User: One tyrosine of my target, a DinB-like domain-containing protein from Spirochaetota, lies against the framework of a nanobody. What surrounds it?

Target: MSFYTIKNELELFYDTLYEYEDLILQIPKKIIDYRPDTDSWTIREHIAHTADKELSEYITFISSITIQSTVDNDNFLACRKYDLNNIYNILDQIRKTRSLLYKQIKWINQNEWDSIFIGKTTGLRKPLTVWLDNFSNHGHEHLDYIKRNIKIWYEKNFSA

Starting nanobody: QVQLQESGGGLVQAGGSLRLSCAASGSPIYSNLVTWYRQAPGKQREWVATMISRSTLFYASSVEGRFTLSRDNAKNTVYLQMNSLKPEDTAVYYCNLYEGQDDYWGQGTQVTVSS

Folding the sequences together gives this model.
Amino acid sequence: MSFYTIKNELELFYDTLYEYEDLILQIPKKIIDYRPDTDSWTIREHIAHTADKELSEYITFISSITIQSTVDNDNFLACRKYDLNNIYNILDQIRKTRSLLYKQIKWINQNEWDSIFIGKTTGLRKPLTVWLDNFSNHGHEHLDYIKRNIKIWYEKNFSA
Amino acid sequence: QVQLQESGGGLVQAGGSLRLSCAASGSPIYSNLVTWYRQAPGKQREWVATMISRSTLFYASSVEGRFTLSRDNAKNTVYLQMNSLKPEDTAVYYCNLYEGQDDYWGQGTQVTVSS
């Protein structure tokens, strides 16, 4: 993966944060907890999952690039830094985690990107480029689900 | 005080076009959620399209590909361009602005599509 491709992914990833904020801050609060069907998540659940997963992935990233990677990643719920009932806290956690990741990534020499591997010491590790792509795709996937929930709510609800 | 004024409705032949306008005062449209609904006689009010703040647009399946939202920030106005109109599009079209957890409504504008 070329330098230009990796840089574009970081920019797109950061830009999707603004889209999360625009959608969540502007829609009626009653849509946030709407569940389209029994097998679907609410918008709140998607955002909370995104916050939790991205924090867990960031901890794994830090552990992978430091010699002193003894951090226990199994209890990420104990590391949660937001109030689940406050949607703005959840968004703030996403912003903080992505900002920390971006800051770390921009200091890594371009020549080293394909030789840096991310993953738990007891699990499968991936090159940094693959790991970043997966990180970005996960965020984008949940954004698409949020958009789908909004559309379904409007199509099935006749009063604003 | 937030106020909305819809305009642009009228009578048009099937296959024709109309552009509806929703002009707002008392609150900027670019930082708020603007929604078009429509209501035909004897039917429930139906969602048509929603513009969220900067660039996210949603369309009901029944109008997607035929209707287009746009805005003019200088005029504080949202537009609904309606193309390939069908008789089933006949309704009173209402603009709604969602701001500060409150809904604000216009008076509605009549669209009639003859076959």

Model: That is Y154, in a mostly helical site. The nanobody's W47 rests on it and on target K151 and E155, while CDR2 reaches target D22, L23, Q26, K147 and I150. Numbering is sequential along each chain, without an antibody scheme. All structures and binding effects here are predictions and may be mistaken.

User: What does F58L do? This CDR2 phenylalanine lies against target L23, K147 and I150.

Model: The variant is a better predicted binder and becomes the working design. L58 touches only target I150, and the binder's R54 loses its salt bridge to target D22. Fewer contacts don't explain a gain, though leucine may fit more easily than a rigid ring.

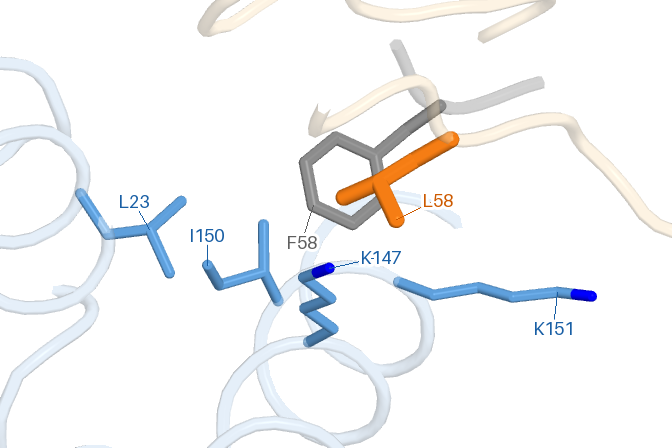
F58L beside target L23, K147, I150 and K151, with the old side chain gray, the new one orange and target residues blue. In every panel, a dashed line is a polar contact in that particular model; the text counts only contacts that most of the models share.

User: And S55R+T56I? S55 grazes target E19, while T56 hydrogen-bonds to it and touches target L23 and K147.

Model: This is a better predicted binder, so both mutations stay. R55 lies along target Y18 and E19 and forms a salt bridge with D22, which also gains a hydrogen bond from the binder's S53. I56 rests on target E19 and L23. A positive charge plausibly suits this acidic helix, and isoleucine its leucine, but their contributions can't be separated.

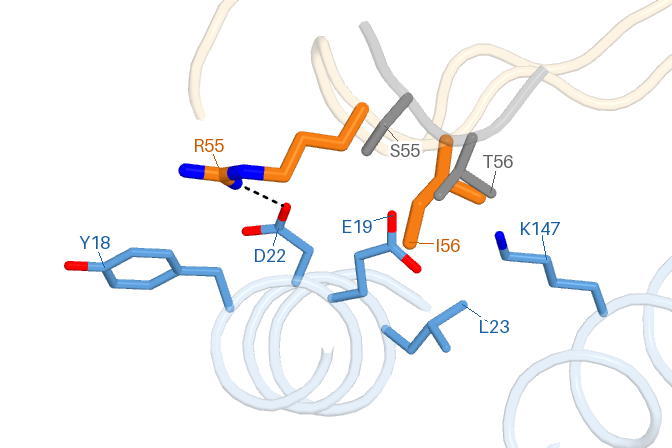
S55R+T56I with target Y18, E19, D22, L23 and K147.

User: How about I56W+Y98N? I56 sits on target E19 and L23, and Y98, in CDR3, on target P28.

Model: It is a far poorer predicted binder, with no reliable placement on the target. Tryptophan may be too bulky, or losing the ring against the proline may be costly.

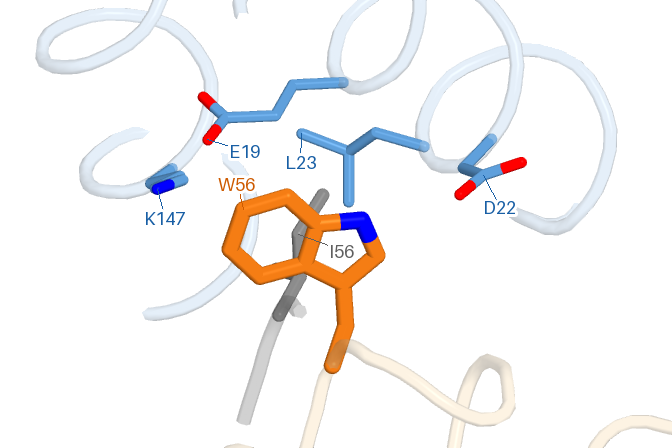
I56W with target E19, D22, L23 and K147.

User: What about N32K+T50V? N32, in CDR1, only brushes target Q26, and T50, in CDR2, meets target Y154.

Model: The pair gives a better predicted binder and joins the working design. Both positions keep the same contacts. Valine replaces threonine's hydroxyl with a methyl, which may suit the tyrosine ring, although K32 could also contribute.

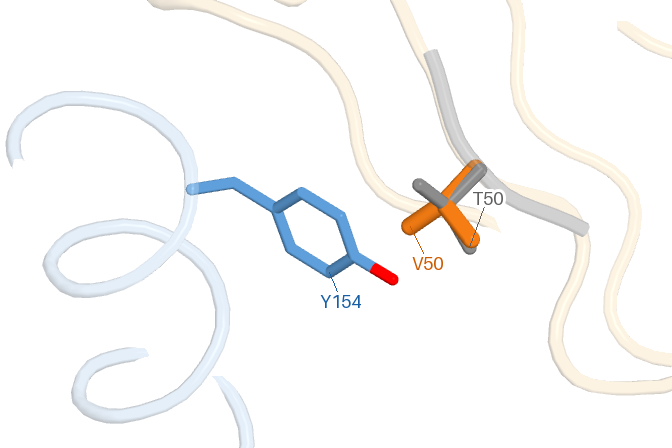
T50V beside target Y154.

User: L58 now touches target K147 and I150, and Y98 still covers target P28. What follows from L58Q+Y98I?

Model: The result is a far poorer predicted binder. Q58 keeps target K147 but loses I150, and I98 finds no lasting partner. Two nonpolar contacts disappear together, and either loss could matter.

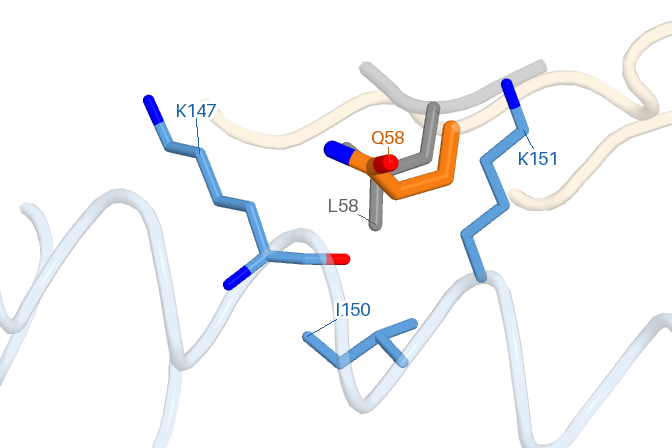
L58Q with target K147, I150 and K151.

User: And I52V+I56H? I52 contacts target Q26, I27 and I150, and I56 target E19 and L23.

Model: That makes a far poorer predicted binder. V52 touches only target L23, while H56 keeps the old partners. The binder's R55 also leaves target Y18, and L58 leaves target K147. The shorter valine may underfill its space, or histidine may be too polar beside the leucine.

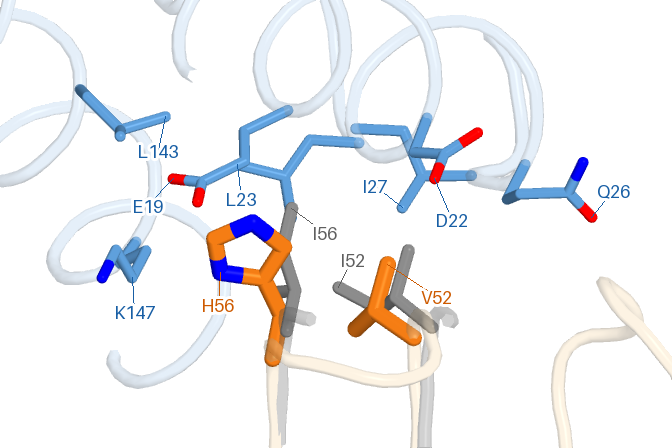
I52V+I56H with target E19, D22, L23, Q26, I27, L143 and K147.

User: S53 sits against target D22 and hydrogen-bonds to it, while I56 spans target E19 and L23. How does S53K+I56V fare?

Model: It is a far poorer predicted binder. K53 touches target D22 and Q26 without a hydrogen bond or salt bridge, and V56 reaches only target L23. Crowding by lysine and thinner packing by valine are both possible causes.

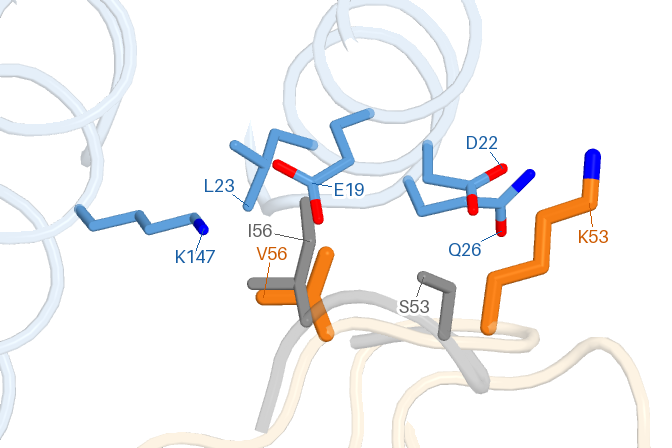
S53K+I56V with target E19, D22, L23, Q26 and K147.

User: What if S53R alone replaces that serine and its hydrogen bond to target D22?

Model: This too is a far poorer predicted binder. R53 touches target Q26 and forms a salt bridge with D22, but the binder's R55 loses its own bridge there, and I52 loses target Q26. A long side chain at 53 seems to disturb its neighbors, even with a complementary charge.

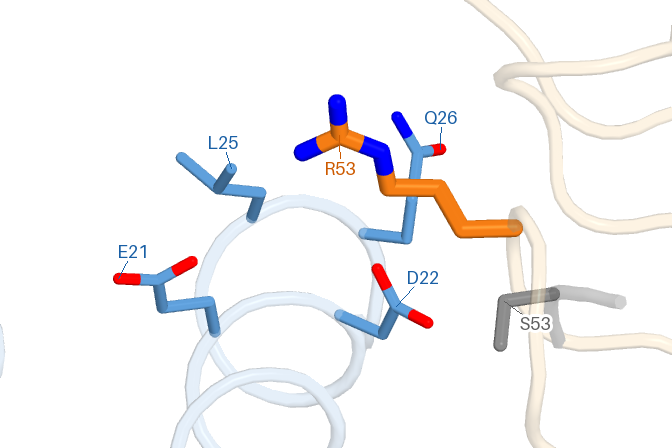
S53R with target E21, D22, L25 and Q26.

User: What does I56Y+Y59W do? I56 rests on target E19 and L23, and Y59 makes only slight contact with target K151.

Model: The variant is a far poorer predicted binder. Y56 hydrogen-bonds to target E19 and touches D22, L23 and K147, while W59 makes a backbone hydrogen bond to target K151. The binder's R54 gains a salt bridge to target D22, but S53 loses its bond there and R55 its packing on target E19. Either larger side chain might be shifting the loop.

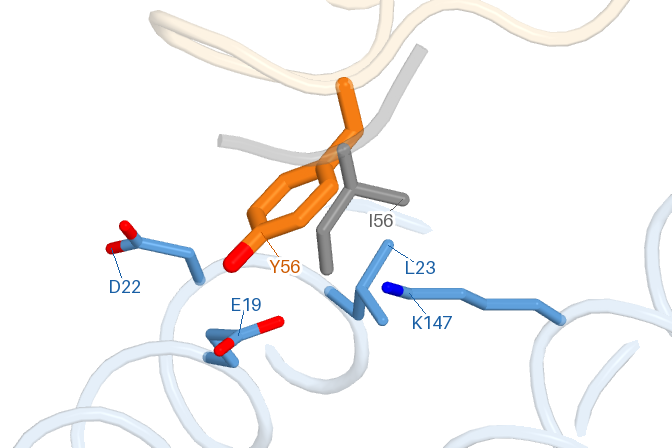
I56Y with target E19, D22, L23 and K147.

User: And I56R+Y98M, replacing the isoleucine on target E19 and L23 and the tyrosine on target P28?

Model: A far poorer predicted binder results, with no dependable bound arrangement. Arginine could be awkward near target L23 and K147, or methionine a weak substitute for the ring.

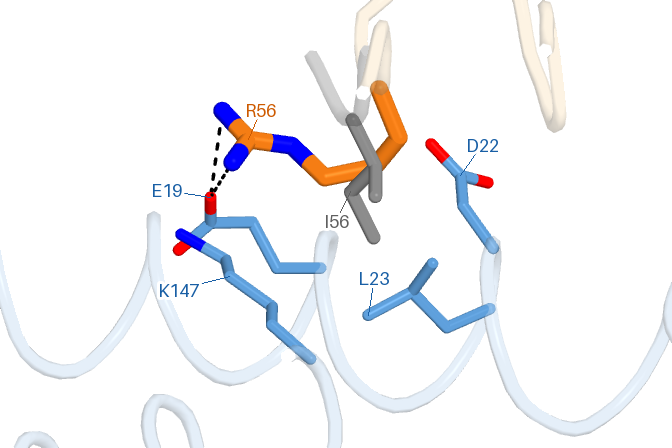
I56R with target E19, D22, L23 and K147.

User: How about S53G? The serine still contacts and hydrogen-bonds to target D22.

Model: This one is a better predicted binder and becomes the working design. G53 hardly meets the target, and the binder's R55 gives up its bridge to target D22. Its neighbor R54, however, gains packing on target Y18, a salt bridge to E21 and a backbone hydrogen bond to D22. Glycine probably gives the loop room or flexibility to seat R54.

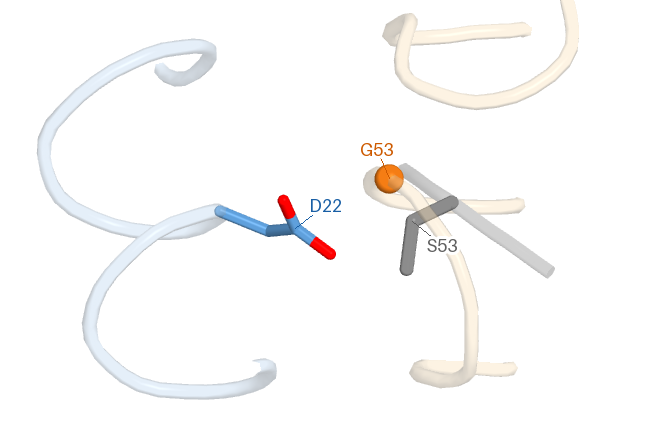
S53G beside target D22.

User: S31, in CDR1, has a backbone hydrogen bond to target Q26, and G53 skims target D22. What about S31D+G53R?

Model: It is a far poorer predicted binder. D31 keeps the bond, and R53 forms a salt bridge with target D22. On the binder, R54 leaves target Y18, L33 leaves target P28 and T35 leaves target Y154. Arginine at 53 is the likely culprit, given its earlier effect alone, though D31 may contribute.

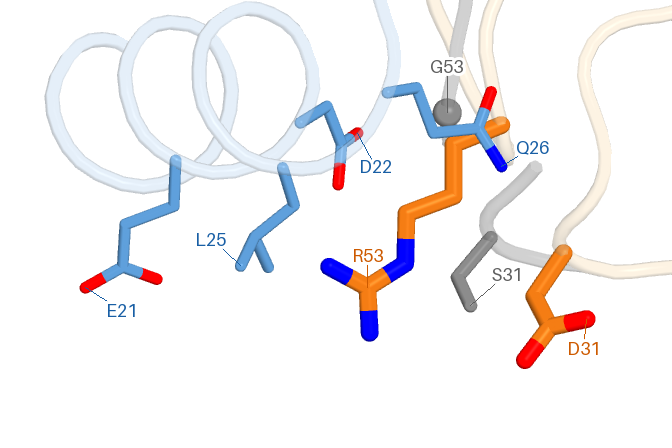
S31D+G53R with target E21, D22, L25 and Q26.

User: And S31F, at that same serine bonded to target Q26?

Model: It is a comparable predicted binder, and the working design keeps serine. F31 loses the bond and only grazes target Q26, while the binder's R55 gains a hydrogen bond to the backbone of target D15. Position 31 seems peripheral.

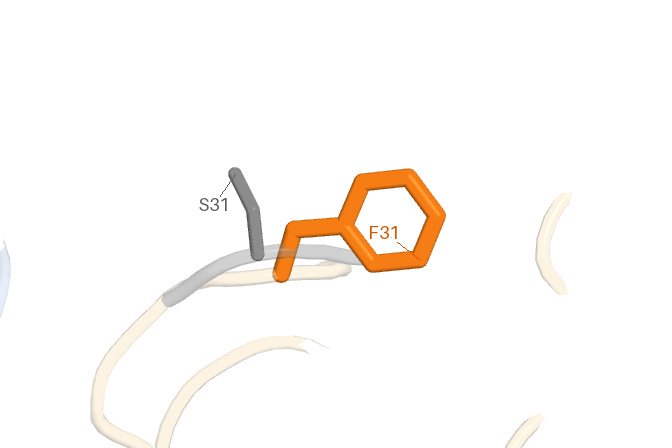
S31F, with no target residue near enough to be drawn.

User: What happens with L33V+G53S? L33 lies on target P28, and G53 is just within reach of target D22.

Model: Together they make a poorer predicted binder. V33 touches target Q26 in place of P28. S53 regains its hydrogen bond to target D22, while the binder's R54 loses the contacts it gained with glycine. That reversal probably explains at least part of the decline.

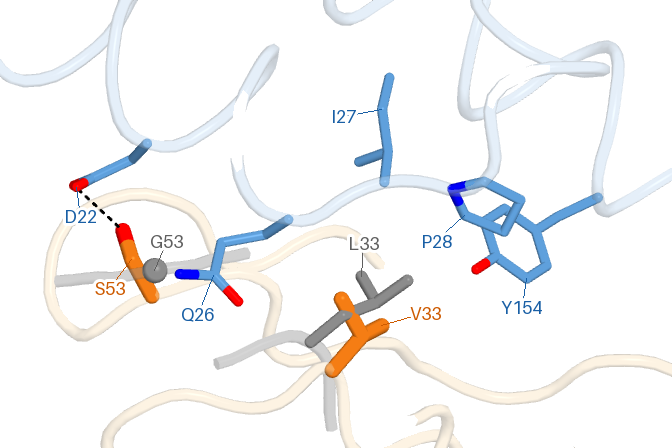
L33V+G53S with target D22, Q26, I27, P28 and Y154.

User: And V50T+Y59P? V50 rests on target Y154, and Y59 now has a backbone hydrogen bond to target K151.

Model: This is a poorer predicted binder. Both contacts survive, but the binder's T35 leaves target Y154 and R55 leaves target Y18. The restored hydroxyl may suit the ring less well, or proline may strain the backbone.

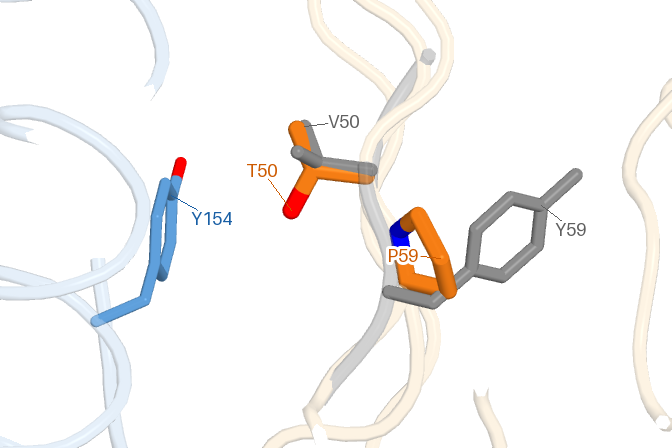
V50T+Y59P with target Y154.

User: What does V50Y do to the valine's contact with target Y154?

Model: It yields a far poorer predicted binder, for which no trustworthy complex emerges. Since this is the only mutation, the space beside target Y154 is probably too tight for another ring.

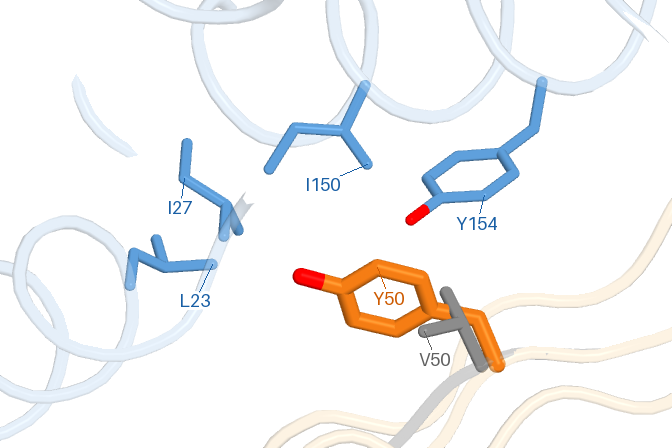
V50Y with target L23, I27, I150 and Y154.

User: Which design is best overall?

Model: The working design, carrying N32K+T50V+S53G+S55R+T56I+F58L, is a far better predicted binder than the start, and its interface is modelled with confidence.

Final nanobody: QVQLQESGGGLVQAGGSLRLSCAASGSPIYSKLVTWYRQAPGKQREWVAVMIGRRILLYASSVEGRFTLSRDNAKNTVYLQMNSLKPEDTAVYYCNLYEGQDDYWGQGTQVTVSS

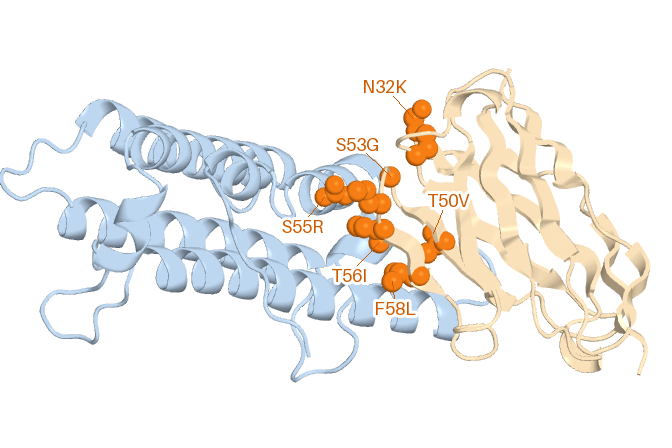
The whole final complex, with the target pale blue, the binder pale orange and side chains that differ from the start as orange spheres.

User: So what does this target want from a binder?

Model: The predictions favor modest nonpolar side chains in the middle of the interface: V50 on target Y154, I52 on target I27 and I150, I56 on target E19 and L23, and L58 on target K147 and I150. Every variant replacing I56 is a far poorer predicted binder, though each carries a second mutation.

On the acidic helix, they favor arginines at binder positions 54 and 55, reaching target E19, E21 and D22, with glycine at 53 beside them.

The best model also keeps L33 and Y98 on target P28, and framework contacts that no variant alters: W47 on target K151, Y154 and E155, S61 hydrogen-bonded to target E155, and E64 paired with target K151.

The predictions most clearly disfavor a long side chain at binder position 53 and a bulky ring at 50. They also caution against adding a salt bridge or hydrogen bond that costs neighboring residues their own contacts.